# Designing an antibody against a FeoA-like protein

The target is the ferrous iron transporter FeoA-like domain-containing protein from Pleurocapsales.

Target sequence: MLVQTNIKELSMGSVATVVGFDKVYGGYIGKLLAKGLTPGTTFTVLNLTLPGSEIAIMLPEKIVKLSKPEVDALCIEEIKEEEV

Starting antibody Fv, numbered sequentially along each chain: VH: DVQLQESGPSLVKPSQTLSLTCSVTGDSIINSMWSWIRKFPGNRLEYMGYVFDERIIFYNPSLKSRISITRDTSKNQYYLDLNSVTTEDTATYYCANIFKGYWGQGTLVTVSA VL: DIVLTQSPATLSVTPGNSVSLSCRASQSVLKYLHWYQQKSHESPRLLIKYADTLVSGIPSRFSGSGSGTDFTLSINSVETEDFGMYFCQQLLYLPFTFGGGTKLEIK

Folding the sequences together gives this model.
Amino acid sequence: MLVQTNIKELSMGSVATVVGFDKVYGGYIGKLLAKGLTPGTTFTVLNLTLPGSEIAIMLPEKIVKLSKPEVDALCIEEIKEEEV
Amino acid sequence: DVQLQESGPSLVKPSQTLSLTCSVTGDSIINSMWSWIRKFPGNRLEYMGYVFDERIIFYNPSLKSRISITRDTSKNQYYLDLNSVTTEDTATYYCANIFKGYWGQGTLVTVSA
Amino acid sequence: DIVLTQSPATLSVTPGNSVSLSCRASQSVLKYLHWYQQKSHESPRLLIKYADTLVSGIPSRFSGSGSGTDFTLSINSVETEDFGMYFCQQLLYLPFTFGGGTKLEIK
């Protein structure tokens, strides 16, 4: 189920999977790949309110900061909790 | 090679603030996640929170109003402050980097009148 | 919070036999699960990271498996130094919760 396509619509602690990239921001795809954000990668949102509209996320082995254009280039699918 | 060492008082009275220091040697605390974890009598572990930098911090909601985690990069140390303690806060406190698998030796803090 | 349920609470084994320890999550944590050993008066020791990856320096008799909600730590041919507590921890959803532990003891 596609819930959201933009990290900024998530909340702190949300978990999502990279599903692809927006070619409008094609110049930032290489940066995202170098940071480990490949399709199928799972990440957790750590901070949505950094200065300059940066976002901090957690990958399996590292924490990365994403700039606003990197965020805009990233297509994601949220993994929702289904039970209480 | 990399060592984490907790330091601070072993006895704290109820309603006081528990303050601990984690000294890290062999690695820089910059650009990594540094956690506090405690183990209660009876072997229950609780993740208390982390600091990455001054803006990327997490506190377990069960402790949010009482907990503060800070760091001093010039000393390569990070800190736990837990306010308004009760006897239920008696535990062994660990500093840790859970992604790299580094743990301190732990320090027992007893909260007793 | 994600609840991790470890079973059994206590496992008695004769050295040389093999055992399996279970960790079940209240919802999927994918493969974001670590296994620790903790002996008396020691800090936790990371054995297995991300469900199935053996940490450098840990004996090969330890292995991990599973994904989603069901995880297993296996110890082939238990040695006397293996007795102690074993904990699982999930690292996907904050707070990064721990299981209640399994005590491995000599039979």
């Amino acid at each position: 189920m596609l819930v959201q396509t933009n990290i900024k619509e998530l909340s702190m602690g949300s978990v999502a999977t990279v599903v692809g990239f927006d070619k409008v921001y094609g110049g930032y795809i290489g940066k995202l790949l170098a940071k480990g954000l490949t399709p199928g990668t799972t990440f957790t949102v750590l901070n949505l309110t950094l200065p300059g509209s940066e976002i901090a996320i957690m990958l399996p082995e590292k924490i990365v900061k994403l700039s606003k254009p990197e965020v805009d280039a990233l297509c994601i699918e949220e993994i929702k909790e289904e039970e209480v | 090679d990399v060592q984490l060492q907790e330091s601070g008082p072993s006895l704290v009275k109820p309603s006081q603030t528990l303050s601990l220091t984690c000294s890290v040697t062999g690695d820089s605390i910059i650009n990594s996640m540094w956690s506090w974890i405690r183990k209660f009598p009876g072997n229950r572990l609780e993740y208390m929170g982390y600091v990455f930098d001054e803006r990327i911090i997490f506190y377990n909601p069960s402790l949010k109003s009482r907990i503060s985690i800070t760091r001093d990069t010039s000393k390569n140390q990070y800190y736990l402050d837990l306010n308004s303690v009760t006897t239920e806060d008696t535990a062994t406190y660990y500093c840790a980097n859970i992604f790299k698998g580094y743990w301190g030796q732990g320090t027992l803090v007893t909260v007793s009148a | 919070d994600i609840v991790l349920t470890q079973s059994p609470a206590t496992l008695s084994v004769t050295p040389g036999n093999s055992v399996s320890l279970s960790c079940r999550a209240s919802q999927s944590v994918l493969k974001y699960l670590h296994w620790y050993q903790q002996k008396s008066h020691e800090s936790p020791r990371l054995l297995i990271k991300y469900a199935d990856t053996l940490v450098s320096g840990i004996p090969s008799r330890f292995s991990g498996s599973g994904s989603g909600t069901d995880f297993t730590l296996s110890i082939n041919s238990v040695e006397t130094e293996d007795f102690g507590m074993y904990f699982c921890q999930q690292l996907l959803y904050l707070p990064f919760t721990f299981g209640g532990g399994t005590k491995l003891e000599i039979k």

All structures and binding outcomes here are computed predictions, not measurements.

## 1. What does light-chain Y32H do?

Prediction: Y32H is beneficial and becomes the running best. The tyrosine in CDR-L1 rests against target T42 and P60, whereas the smaller, more polar histidine only grazes them. Reduced contact does not by itself explain the gain.

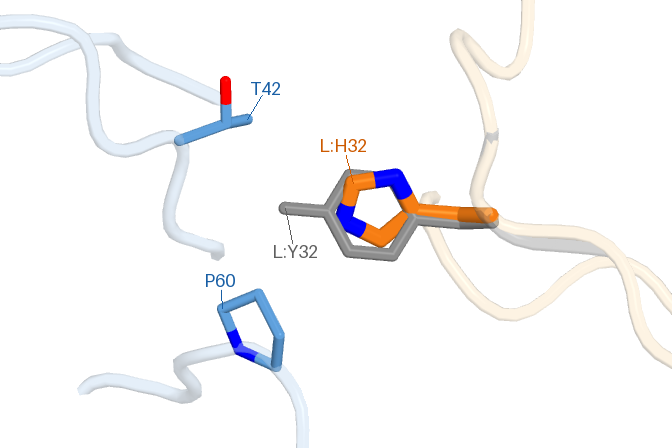
Light-chain Y32H, with the old side chain gray, the new one orange, and target T42 and P60 blue. Throughout, dashed lines are the polar contacts of just the one model drawn; some don't hold up in repeat predictions, and the text doesn't count them.

## 2. How does heavy-chain D53Q fare with light-chain Q27D/Y50V?

Prediction: this mutant is far less likely to bind, and it has no reliable modelled placement. Heavy-chain D53Q removes the charge that pairs with target K65. Light-chain Q27D puts an acid near target E81, and Y50V shrinks a side chain lying against target P60 and E61. Any of these could contribute.

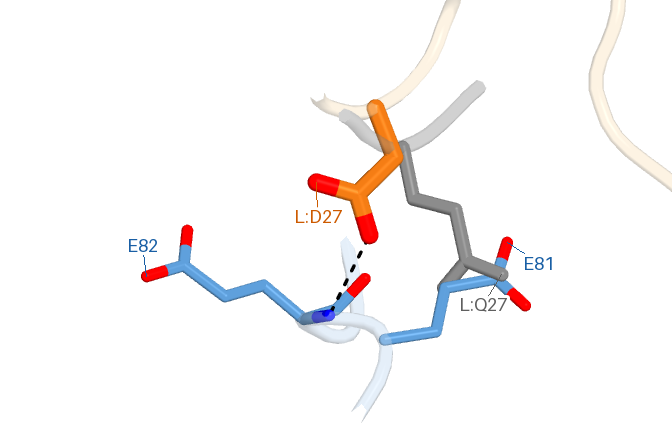
Light-chain Q27D beside target E81 and E82.

## 3. What happens with light-chain Y93N?

Prediction: Y93N is strongly deleterious. The CDR-L3 tyrosine lies against target V15 and E81, and with asparagine the complex cannot be modelled confidently. A small polar amide is probably a poor partner for the nonpolar valine.

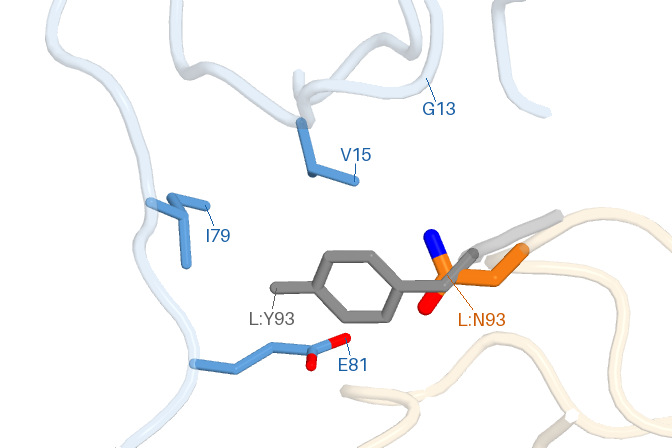
Light-chain Y93N with target G13, V15, I79 and E81.

## 4. What about heavy-chain M33L/R55V with light-chain H32Y?

Prediction: the modelled interaction gets much weaker, leaving the binding geometry uncertain. In the running best, heavy-chain M33 touches target I63, while heavy-chain R55 lies along target L50 and P51 and makes a backbone hydrogen bond to N47. A short valine may not span that loop. H32Y also undoes the earlier gain, so the blame cannot be assigned.

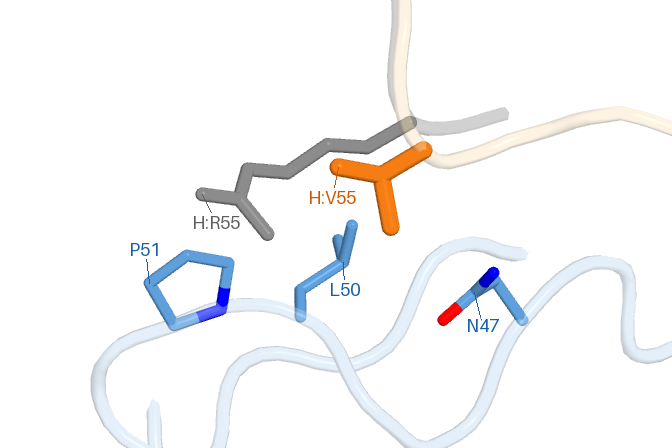
Heavy-chain R55V near target N47, L50 and P51.

## 5. What does light-chain Y50L/F96L change?

Prediction: computed affinity is much higher, making this the running best. Light-chain L50 in CDR-L2 keeps the tyrosine's contacts with target P60 and E61, while L96 in CDR-L3 gives up the phenylalanine's contact with target M58.

Elsewhere, heavy-chain F99 gains packing against target P60 and I63, and light-chain H32 settles against P60. Trimming two aromatics may let their neighbors sit closer, although neither substitution is tested alone.

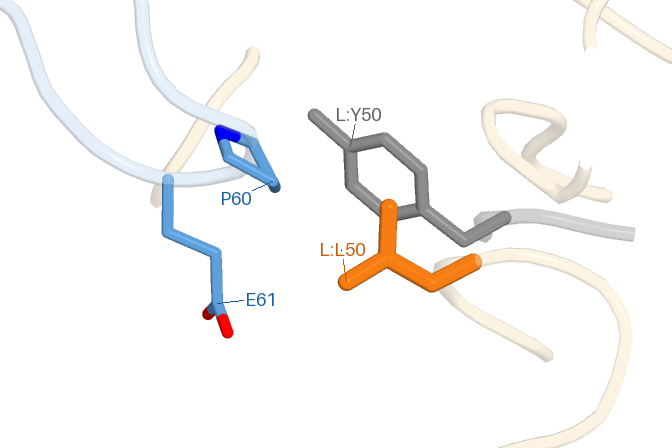
Light-chain Y50L beside target P60 and E61.

## 6. How does heavy-chain F52L combine with light-chain L94R?

Prediction: the pair is strongly deleterious. Heavy-chain L52 still meets target I63. Light-chain L94 only brushes target L46, and arginine adds just glancing contacts with M12, G13 and V45. Heavy-chain I56 and F99 lose target K65 and K62, respectively. The cost may come from the missing ring, an unpaired charge, or both.

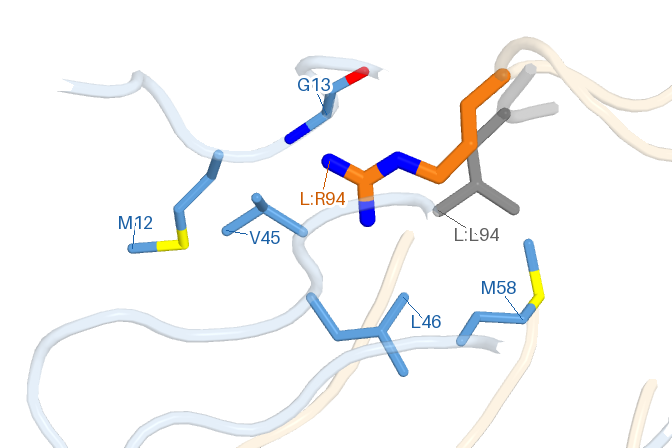
Light-chain L94R among target M12, G13, V45, L46 and M58.

## 7. What comes of heavy-chain S32D/I56V with light-chain L91I?

Prediction: the modelled interaction gets stronger, and all three substitutions enter the running best. Heavy-chain V56 in CDR-H2 keeps the nonpolar patch of target L46, L50 and A56 but no longer reaches K65. Heavy-chain position 32 has no lasting target contact before or after, and light-chain position 91 still just skims target M58 and P60. These contacts leave the improvement unexplained.

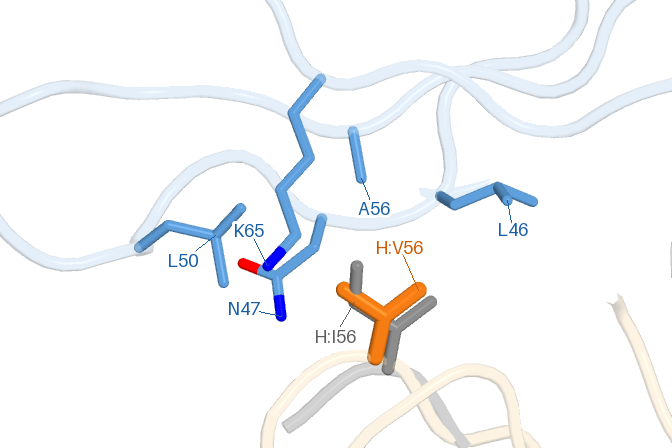
Heavy-chain I56V with target L46, L50, A56 and K65.

## 8. What is the effect of heavy-chain D53H?

Prediction: computed affinity is lower. The CDR-H2 aspartate forms a salt bridge with target K65, while histidine makes only faint contact with target L50 and K65. Because histidine is mostly uncharged and nothing else is substituted, the lost charge pair is the likely cause.

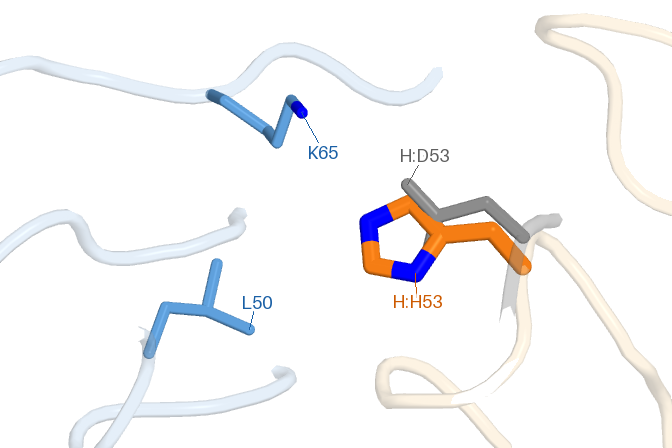
Heavy-chain D53H near target L50 and K65.

## 9. What about heavy-chain F52L/V56M with light-chain H32T?

Prediction: this mutant is much less likely to bind, by the model. On the heavy chain, L52 retains target I63, M56 adds target N47, and F58 picks up target M12. However, heavy-chain Y50 loses I63, and light-chain T32 keeps target P60 but drops T42. The new contacts apparently do not make up for the disturbed packing.

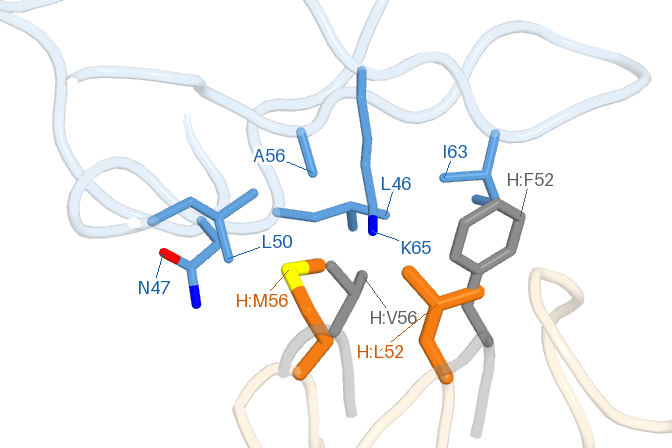
Heavy-chain F52L/V56M with target L46, N47, L50, A56 and I63.

## 10. How does heavy-chain V56P fare with light-chain L30N/L92S?

Prediction: the combination is strongly deleterious, and no dependable complex emerges. Beforehand, heavy-chain V56 covers target L46, L50 and A56, and light-chain L30 touches target T42. Light-chain L92 meets target V15 and makes a backbone hydrogen bond to T44. Proline may distort CDR-H2, while asparagine and serine offer less nonpolar surface than leucine.

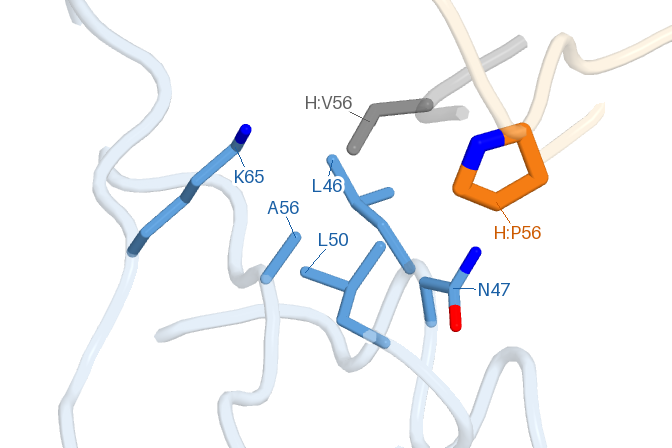
Heavy-chain V56P, overlaid on the earlier design's pose, near target L46, L50 and A56.

## 11. What happens with heavy-chain Y50R and light-chain L94F?

Prediction: computed affinity is far lower, and the antibody's placement becomes uncertain. Heavy-chain Y50 in CDR-H2 leans on target I63, so arginine would bring a charge to a hydrophobic contact. Phenylalanine also adds bulk where light-chain L94 just reaches target L46, and the two effects cannot be separated.

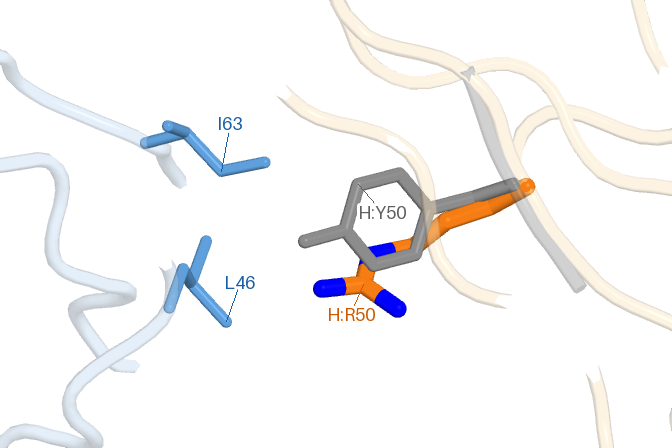
Heavy-chain Y50R beside target L46 and I63.

## 12. What does light-chain Q27Y do?

Prediction: Q27Y is neutral, so the running best keeps glutamine. This CDR-L1 residue touches and hydrogen-bonds to target E81. Tyrosine instead rests against target E82 and bonds to its backbone, which looks like an even trade along the acidic tail.

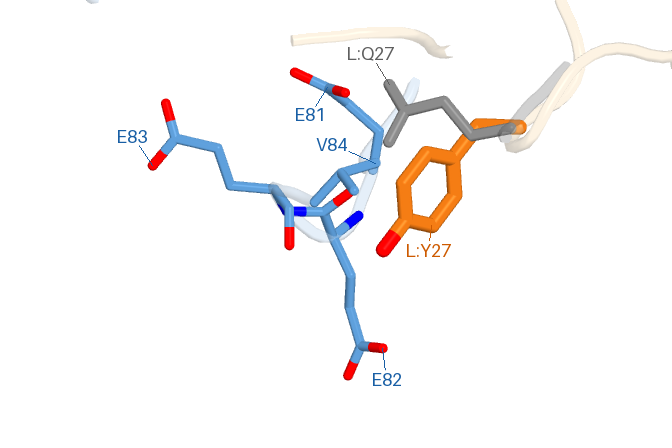
Light-chain Q27Y with target E81, E82, E83 and V84.

## 13. How does heavy-chain F52L/D53N combine with light-chain L92Y?

Prediction: the modelled interaction gets far weaker, with no trustworthy bound structure. Heavy-chain F52L removes a ring from target I63, and D53N neutralizes the partner of target K65. Light-chain L92Y may crowd the spot where leucine meets target V15 and T44. Each is a plausible contributor.

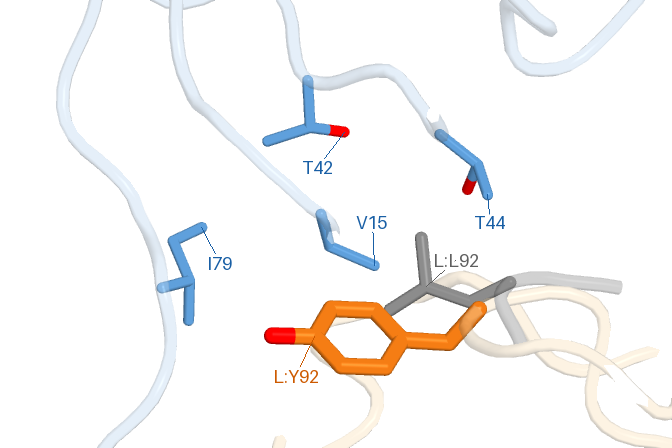
Light-chain L92Y near target V15, T42, T44 and I79.

## 14. What comes of light-chain Q27L/H32N/K49T?

Prediction: this mutant is less likely to bind, by the model. Light-chain L27 still touches target E81 but loses the hydrogen bond, and N32 leaves target T42 and hardly reaches P60. In the framework, K49T removes a salt bridge to target E61. Heavy-chain F99 also slips off target I63, so both polar and packing losses may matter.

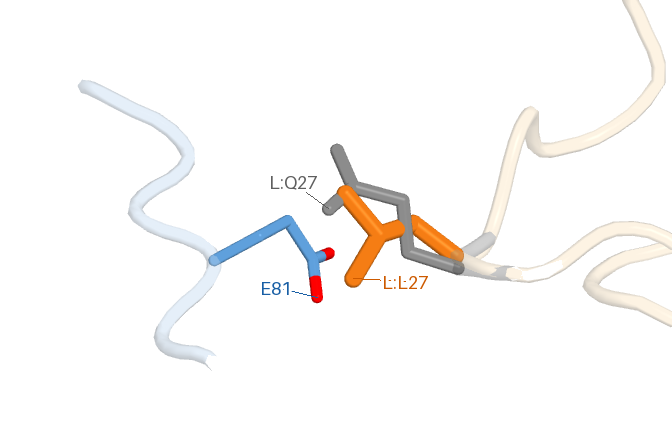
Light-chain Q27L beside target E81.

## 15. What about heavy-chain F52W/F99M with light-chain L94F?

Prediction: computed affinity is much lower. Heavy-chain W52 reaches target K65 as well as I63, and light-chain F94 gains packing against target T44, L46 and M58. In CDR-H3, however, M99 keeps target M58, E61 and K62 while losing P60 and I63.

Packing also disappears between heavy-chain Y50 and target I63, light-chain Q27 and target E81, and light-chain L50 and target E61. The larger rings may gain local contacts at the expense of the overall fit.

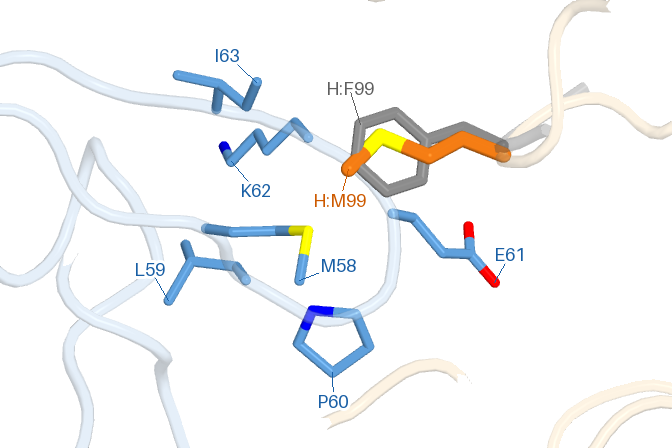
Heavy-chain F99M along target M58 through I63.

## 16. What is the effect of light-chain Y93V?

Prediction: the modelled interaction is about unchanged, and tyrosine stays. In this running best, Y93 rests on target V15, which valine only brushes. Heavy-chain V56 loses target L46 and light-chain L50 loses target E61, without evident cost. Set beside Y93N, this suggests that nonpolar character matters more than the ring, although the two mutants have different backgrounds.

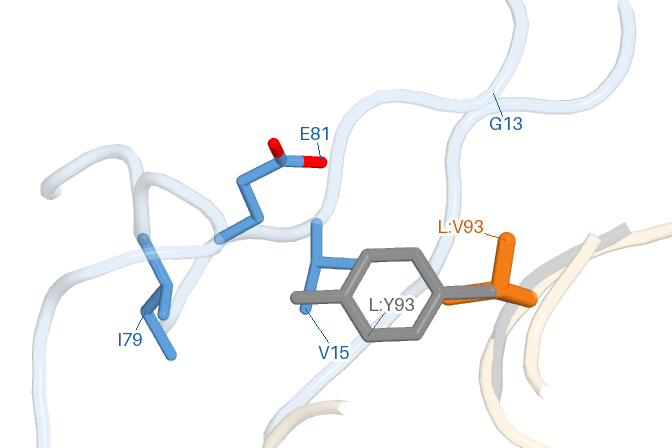
Light-chain Y93V with target G13, V15, I79 and E81.

## 17. What does heavy-chain D53P/R55Y change?

Prediction: the pair is deleterious. Proline trades the salt bridge with target K65 for a backbone hydrogen bond. Tyrosine gives up arginine's contacts with target L50 and P51 and only grazes N47. Light-chain K49 gains packing against target E61, but heavy-chain Y50 loses it at target I63, as does light-chain Q27 at target E81. A looser CDR-H2 is a reasonable explanation.

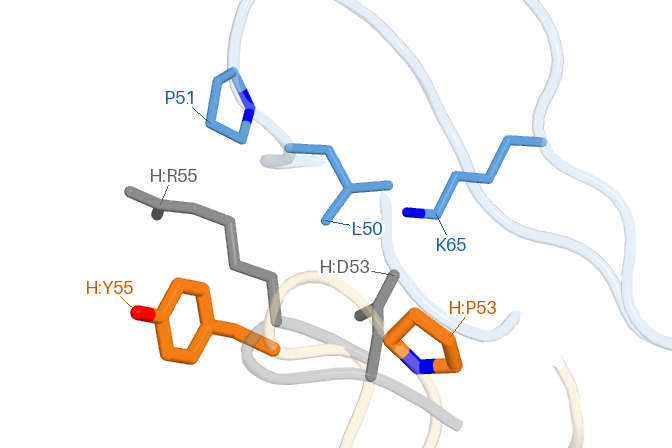
Heavy-chain D53P/R55Y near target L50, P51 and K65.

## 18. What happens with light-chain L30Q?

Prediction: L30Q is neutral and is not carried forward. Glutamine preserves the CDR-L1 leucine's packing against target T42 and adds a hydrogen bond to it. That bond may only repay the cost of taking an amide out of water.

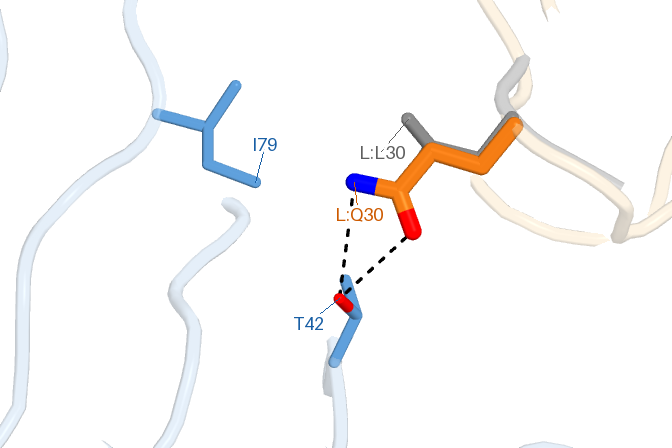
Light-chain L30Q beside target T42 and I79.

## What does this target want from a binder?

The overall best is mutant 7, with much higher predicted affinity than the start and a confidently modelled interface. It carries heavy-chain S32D/I56V and light-chain Y32H/Y50L/L91I/F96L.

Final sequence: VH: DVQLQESGPSLVKPSQTLSLTCSVTGDSIINDMWSWIRKFPGNRLEYMGYVFDERVIFYNPSLKSRISITRDTSKNQYYLDLNSVTTEDTATYYCANIFKGYWGQGTLVTVSA VL: DIVLTQSPATLSVTPGNSVSLSCRASQSVLKHLHWYQQKSHESPRLLIKLADTLVSGIPSRFSGSGSGTDFTLSINSVETEDFGMYFCQQILYLPLTFGGGTKLEIK

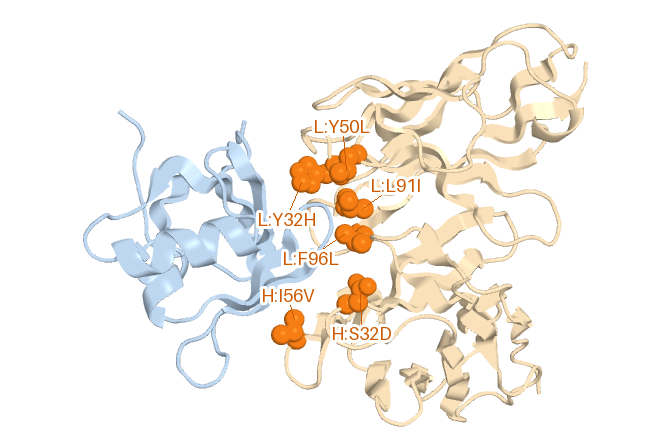
The final complex, with the target pale blue, the binder pale orange, and side chains that differ from the start as orange spheres.

The predictions favor a hydrophobic center over target M58 to I63. Heavy-chain F99 spans that stretch, and heavy-chain M33, Y50 and F52 join it around I63. Every mutant that alters these residues fares much worse, though always with other substitutions present. Nearby, the light chain does better with the smaller H32 and the L50/L96 pair than with its original aromatics.

Around this center, the predictions favor complementary charges, most clearly heavy-chain D53 against target K65, and more tentatively light-chain K49 against target E61. They also favor compact, nonpolar heavy-chain V56 on target L46, L50 and A56, the long heavy-chain R55 along target L50 and P51, and nonpolar surface at light-chain 92 and 93 facing target V15. Light-chain 27 and 30 tolerate the hydrogen-bonding alternatives tyrosine and glutamine, respectively, without benefit.

The changes to avoid, by the model, are removing the acid opposite target K65, placing a small polar residue at light-chain 93, and disturbing the rings around target I63. Added contacts alone do not reliably raise predicted affinity.